# Side-chain swaps in a nanobody against a (2Fe-2S)-binding protein

The target is a (2Fe-2S)-binding protein from Betaproteobacteria.

Target sequence: MPIVKFIDLEGAEHTVEAEIGQSVMQVGIANLVPDLVSECGGNCACASCHALVDEGWLDRLEPPQQLEADMLTCVQDYRSNSRLTCQIKMRPELDGLIVRVVNNGY

Starting nanobody, numbered sequentially along the chain: QVQLQESGGGLVQPGGSLRLSCAASGSDFSSYMFGWYRQPPGKQREWVATISSRGYTVYADSVKGRFAISRDNAKNTVYLQMNDLKPEDTAVYYCNARWRRDRSWGQGTQVTVSS

Co-folded model of the target and the binder:
């Protein structure tokens, strides 16, 4: 099973196992990673799952599709490595993915 | 900060229709994403629908095919057309706007679906 490392708002690391096909948001919430929320249930319809993907991992992800890219223009503290984690599905190639939780104002 | 005012709620029979309006005041309306949320009696507020700044729409499964969100950037107004209303759609409906650090809620408008 692939591993995801979440870095929370206080810098603490949470290394968790993911099932293939789970979204990164689902993995974090299911493993009680602090400050991850799901206001819209992962429908790419809010900013609550916004997080930063480690720059070393960014090129291994498919670019955001149009809806995600549009929603990202509205997130708090947008960065070039910003993603909506509900839109990232875990697969074997993402084993070791690093994601930083951010304050989204929710 | 954008200010929001909902209107258009009321009492309607099952199978009926209502159109909610959300008037936004302030600048930069076209930059905001807007959403409709609802709070049924005795329950937590739940997401209903979202329209992005570029007009893409997304709906909760419970309302898909019955509700339509739209925006009119010239009138600074967001709409929720609600068709085929059911008793479970009874709630206070809130408009929400988000752009970067600017987040706003309206005061809500009551929708009651009852015979």
């Amino acid at each position: 099973m692939p591993i995801v490392k979440f870095i929370d708002l206080e810098g603490a690391e949470h290394t968790v196992e993911a099932e293939i096909g789970q979204s990164v948001m689902q993995v974090g919430i299911a493993n009680l990673v602090p400050d991850l929320v799901s206001e819209c249930g992962g429908n790419c319809a809010c900013a609550s799952c916004h997080a930063l993907v480690d720059e070393g991992w960014l090129d291994r992800l498919e670019p955001p599709q149009q809806l995600e890219a549009d929603m990202l223009t509205c997130v708090q503290d947008y960065r070039s490595n910003s993603r909506l984690t509900c839109q990232i599905k875990m697969r074997p190639e993402l084993d070791g993915l690093i994601v930083r939780v951010v304050n989204n104002g929710y | 900060q954008v200010q929001l005012q909902e209107s258009g709620g009321g009492l309607v029979q099952p199978g009926g229709s209502l159109r909610l309006s959300c008037a936004a005041s302030g600048s930069d309306f076209s930059s905001y994403m807007f959403g409709w949320y609802r709070q049924p009696p005795g329950k937590q507020r739940e997401w209903v629908a979202t329209i992005s700044s570029r007009g893409y729409t997304v709906y909760a499964d419970s309302v898909k095919g019955r509700f339509a969100i739209s925006r009119d950037n010239a009138k600074n107004t967001v709409y929720l057309q609600m068709n085929d209303l059911k008793p479970e759609d009874t709630a206070v409906y809130y408009c929400n706007a988000r752009w970067r650090r600017d987040r706003s809620w309206g005061q809500g408008t009551q929708v009651t679906v009852s015979s």

All structures and binding outcomes here are computed predictions, not measurements.

Round 1. The first swap is R54D in the nanobody's CDR2, where arginine rests against target D70 and hydrogen-bonds to it through the backbone. The variant underperforms badly in silico, so the starting sequence remains the working design. D54 puts a negative charge beside D70, and repulsion probably explains why neighboring contacts also loosen.

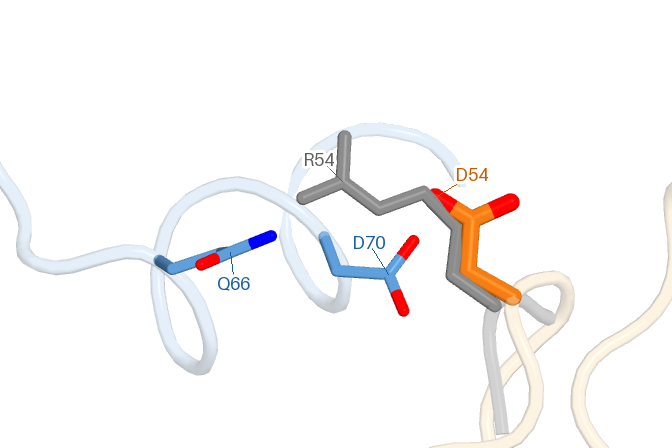
R54D near target Q66 and D70, with the old side chain gray, the new one orange and target residues blue. Here and below, any dashes link polar atoms that lie close in one sampled model; the text goes by what most predictions agree on, which may be fewer bonds.

Round 2. S53H replaces a CDR2 serine that hydrogen-bonds to target D70. The swap is predicted to be damaging and is dropped. Histidine reaches target T73, but the bonds from binder positions 53 and 54 to D70 disappear, apparently a poor trade.

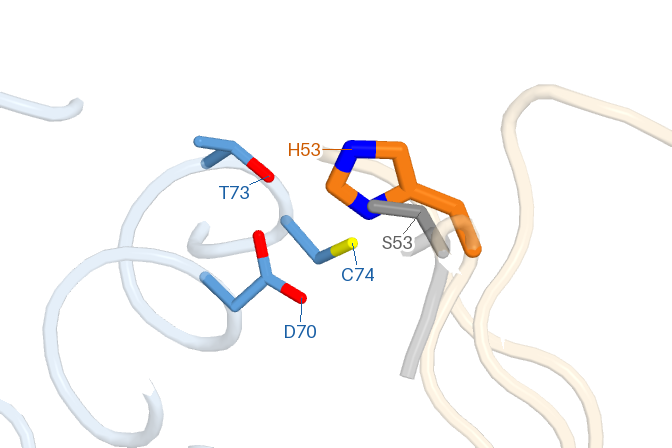
S53H with target D70, T73 and C74.

Round 3. In CDR1, M33Y changes a methionine nestled against target C46, M71 and C74. It is predicted to be tolerated without clear benefit, and M33 stays. Tyrosine keeps those contacts and adds hydrogen bonds to target Y106 and the A47 backbone, so extra bonds alone do not guarantee a gain.

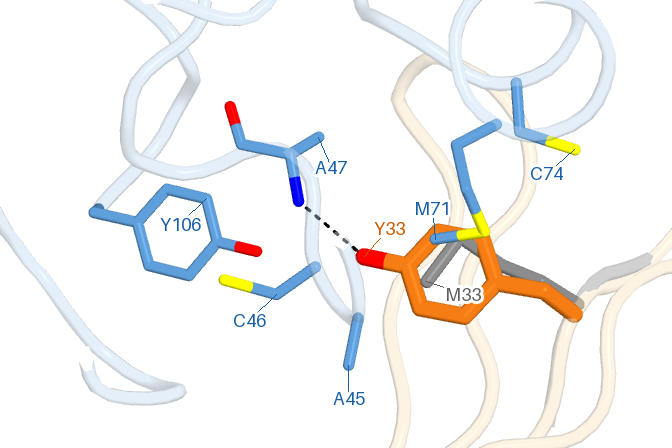
M33Y among target C46, A47, M71, C74 and Y106.

Round 4. R101Y alters a CDR3 arginine that touches target Q76 and forms a salt bridge with D77. The variant outperforms the working design in silico and replaces it. Tyrosine lies against both target residues and hydrogen-bonds to D77, suggesting that a ring with a polar tip suits this loop better than a flexible charged chain.

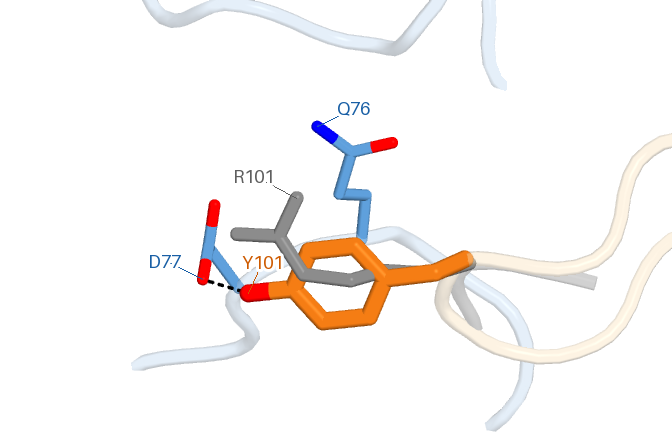
R101Y beside target Q76 and D77.

Round 5. S52H exchanges a CDR2 serine that hydrogen-bonds to target D70 and touches M71. The prediction is strongly damaging, and serine stays. Histidine meets target L67 and M71 but gives up the D70 bond, while binder Y37 and R103 lose polar links to target E39. The ring may be too bulky for proper seating.

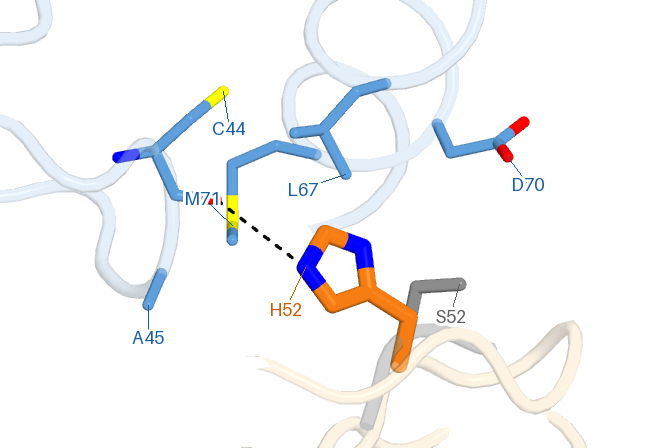
S52H with target L67, D70 and M71.

Round 6. S52T adds a methyl group to the same serine, next to target D70 and M71. This variant underperforms in silico and is set aside. Threonine preserves the D70 bond, but binder R103 loses its salt bridge to target E39. Even a little extra bulk here seems to shift the interface.

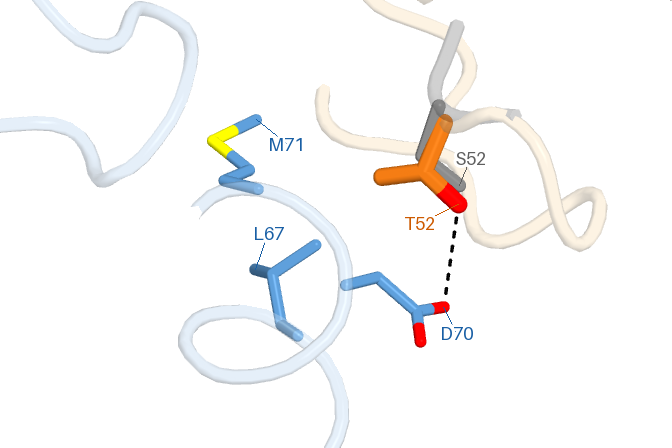
S52T with target L67, D70 and M71.

Round 7. Y101W enlarges the CDR3 ring that lies along target Q76 and bonds to D77. Predicted to be highly damaging, the swap is discarded. Tryptophan only grazes Q76 and makes no bond to D77, so tyrosine's shape and hydroxyl probably matter more than aromatic character alone.

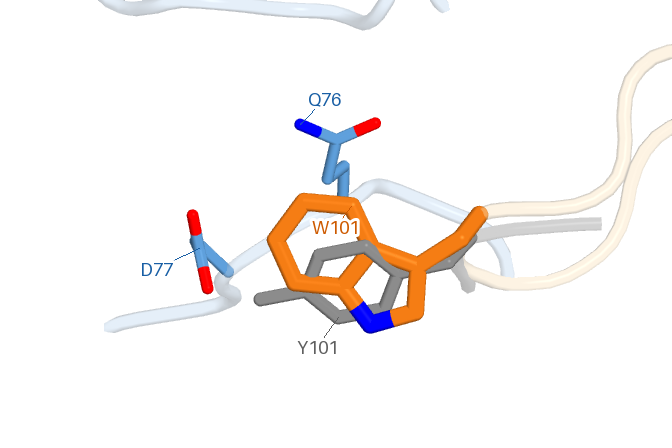
Y101W beside target Q76 and D77.

Round 8. R54V puts a short, branched residue in place of the CDR2 arginine leaning on target D70. It underperforms by a wide margin in silico, and R54 remains. Valine scarcely reaches D70. Together with R54D, this suggests that the acidic site favors a long, positive partner.

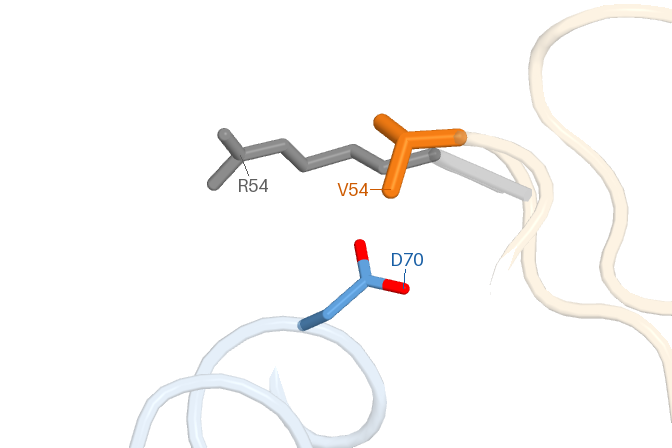
R54V near target D70.

Round 9. Y56F removes the hydroxyl from a CDR2 tyrosine that contacts target L67 and D70. The change is predicted to be neutral and is not adopted. Phenylalanine sits against target Q66 and D70, and the hydroxyl appears dispensable.

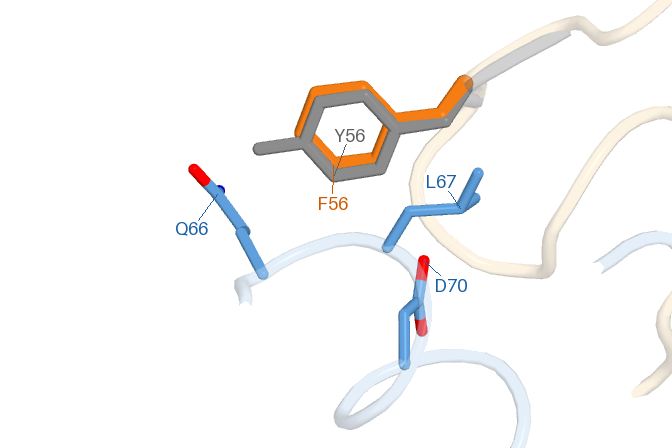
Y56F with target Q66, L67 and D70.

Round 10. R98N shortens a CDR3 residue that hydrogen-bonds to target Q76 and the N104 backbone. In silico it underperforms, so arginine is retained. Asparagine merely brushes target C74 and Y106, probably lacking the reach for either bond. Binder R103 also loses its bond to the target G105 backbone.

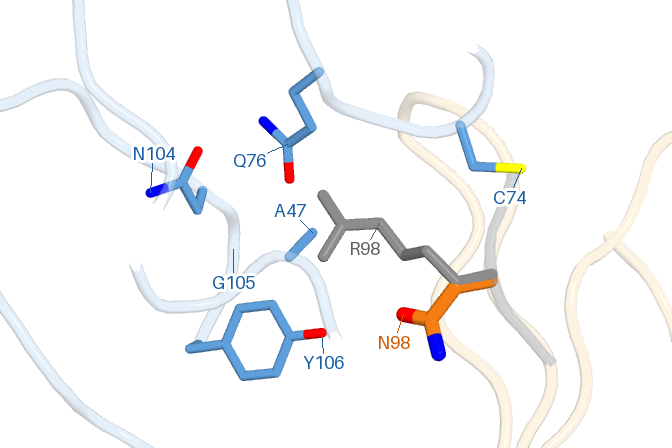
R98N among target C74, Q76, N104, G105 and Y106.

Round 11. M33Y returns, now alongside binder Y101, replacing the CDR1 methionine that meets target C46, M71 and C74. It is predicted to be advantageous and joins the working design. Tyrosine holds those contacts and bonds to the backbone of target A47, which binder R98 now touches too. The contrast with round 3 suggests that a swap's value depends on the surrounding sequence, though the contacts do not show how.

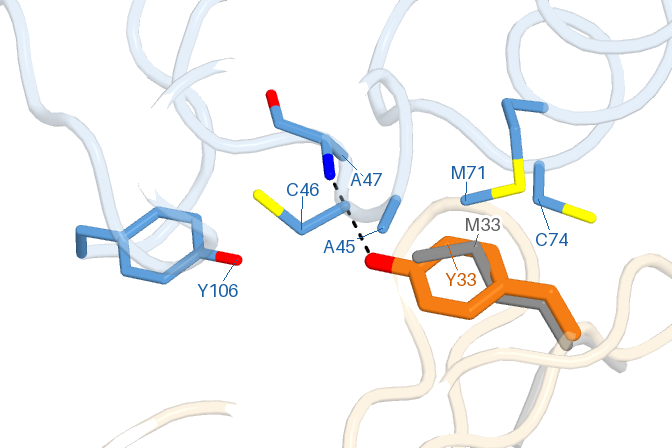
M33Y with target C46, A47, M71 and C74.

Round 12. Y56L trades the CDR2 ring resting on target Q66 and D70 for a smaller aliphatic group. The variant outperforms the working design in silico and is carried forward. Leucine contacts target Q66 and L67, plausibly fitting the nonpolar part of this helix better than either aromatic residue.

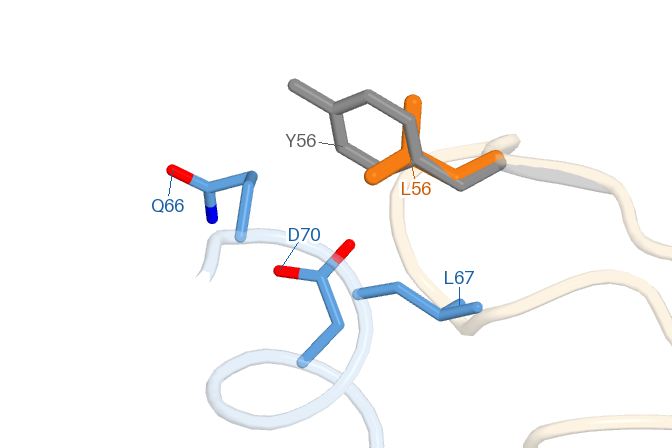
Y56L with target Q66, L67 and D70.

Round 13. R103V replaces a CDR3 arginine that forms a salt bridge with target E39, bonds to the G105 backbone and touches Y106. The swap is predicted to be damaging and is left out. Valine finds no lasting contact, and new links from binder Y33 and R98 to target Y106 apparently fail to compensate.

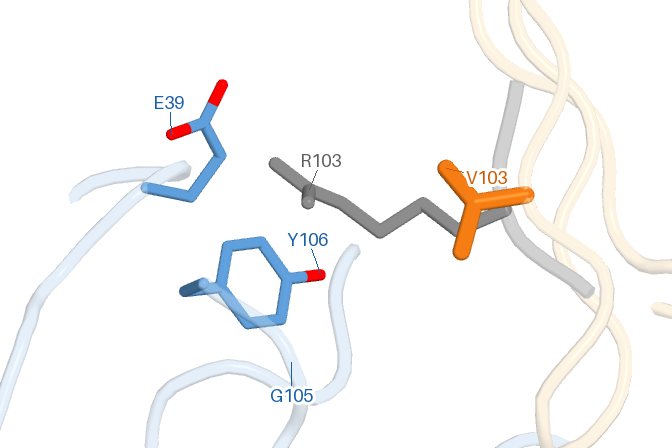
R103V near target E39, G105 and Y106.

Round 14. Y101I substitutes a branched hydrocarbon for the CDR3 tyrosine engaging target Q76 and D77. It underperforms severely in silico, leaving Y101 in place. Isoleucine touches target Q76 and G105 but abandons D77. Arginine and tyrosine both offer D77 a polar partner, and losing that likely hurts here, as with tryptophan.

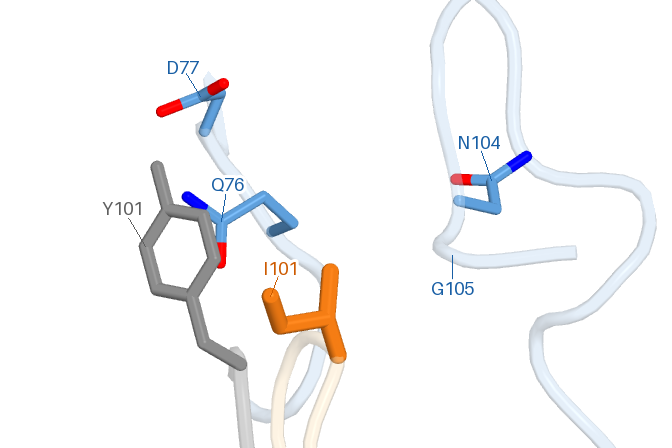
Y101I with target Q76, D77 and G105.

Round 15. L56G removes the CDR2 side chain lying against target Q66 and L67. The predicted damage is large, and leucine is kept. Glycine hardly meets L67, and binder S52 sits less snugly against target D70. Lost nonpolar surface is the likely cause, perhaps with added loop flexibility.

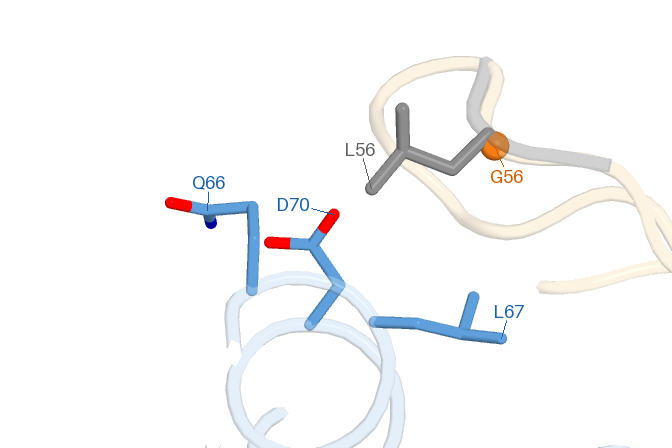
L56G with target Q66, L67 and D70.

Round 16. R100W changes a CDR3 residue whose backbone hydrogen-bonds to the backbone of target C74. It is predicted to be tolerated, with no gain, so the working design keeps arginine. Tryptophan preserves that bond, leans on C74 and bonds to the target T73 backbone. The shared main-chain link may be what counts here.

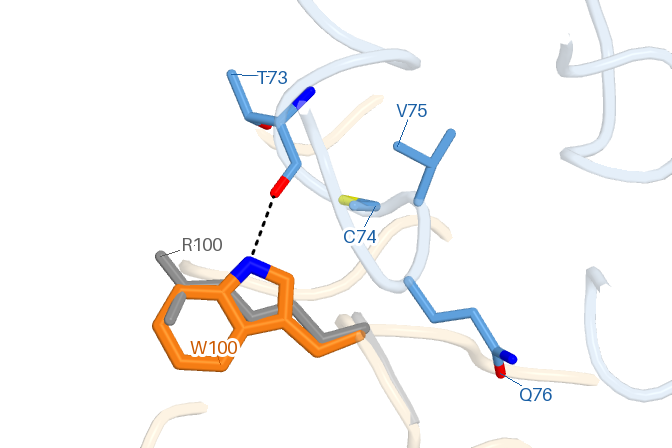
R100W beside target T73, C74, V75 and Q76.

Round 17. T50L replaces a CDR2 threonine that touches target A45 and M71 and bonds to the A45 backbone. The variant greatly underperforms in silico and is dropped. Leucine still touches both residues, but its side chain cannot hydrogen-bond. The missing hydroxyl, the extra bulk or both could be responsible.

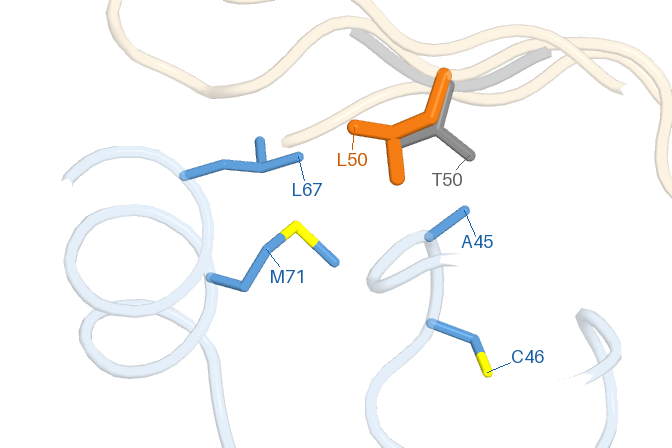
T50L among target A45, C46, L67 and M71.

Round 18. Y32W enlarges a CDR1 residue in only glancing contact with target C74. The swap is predicted to be very damaging, and tyrosine stays. Tryptophan is equally peripheral, so its own contacts do not explain the result. An indirect effect on CDR3 is possible, since binder R98 and Y101 lose their bonds to target Q76 and D77, respectively.

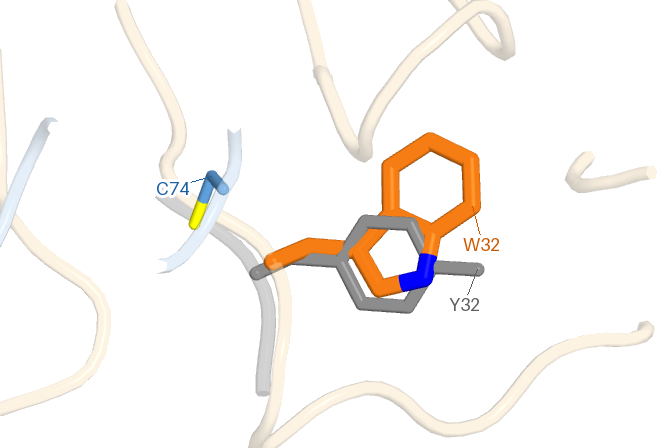
Y32W near target C74.

The best design overall carries M33Y, Y56L and R101Y. It far outperforms the starting nanobody in silico, and its interface is predicted with confidence.

Final sequence: QVQLQESGGGLVQPGGSLRLSCAASGSDFSSYYFGWYRQPPGKQREWVATISSRGLTVYADSVKGRFAISRDNAKNTVYLQMNDLKPEDTAVYYCNARWRYDRSWGQGTQVTVSS

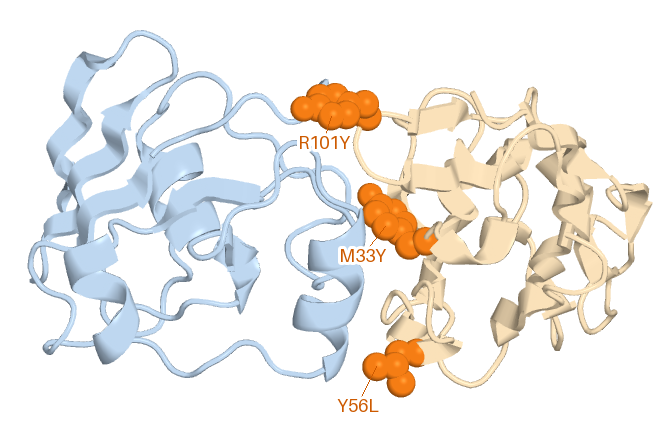
The final complex, with the target pale blue, the binder pale orange and the side chains from M33Y, Y56L and R101Y as orange spheres.

Along the target's helical surface from Q66 to C74, the predictions favor a CDR2 arranged around the acidic D70. That means small serines at binder positions 52 and 53, and an arginine at 54 that forms a salt bridge with D70 in the final model. Binder position 56 does best with a medium-sized nonpolar leucine. Where the target's A45 to A47 loop exposes its backbone, hydroxyl-bearing binder residues T50 and Y33 are favored, the latter only once Y101 is present.

In CDR3, the predictions favor tyrosine at 101 against target Q76 and D77, and long arginines at 98 and 103 to reach target Q76, E39 and the N104 to Y106 tail. Binder position 100 works through its backbone and accepts tryptophan. Binder Y37, W47, V58, W99 and W105 also line the modelled interface but are untested. The changes to avoid are negative charge near target D70, extra bulk at binder positions 32, 50, 52 and 53, shortening at 54, 98 or 103, removing the side chain at 56, and any residue at 101 that lets go of target D77.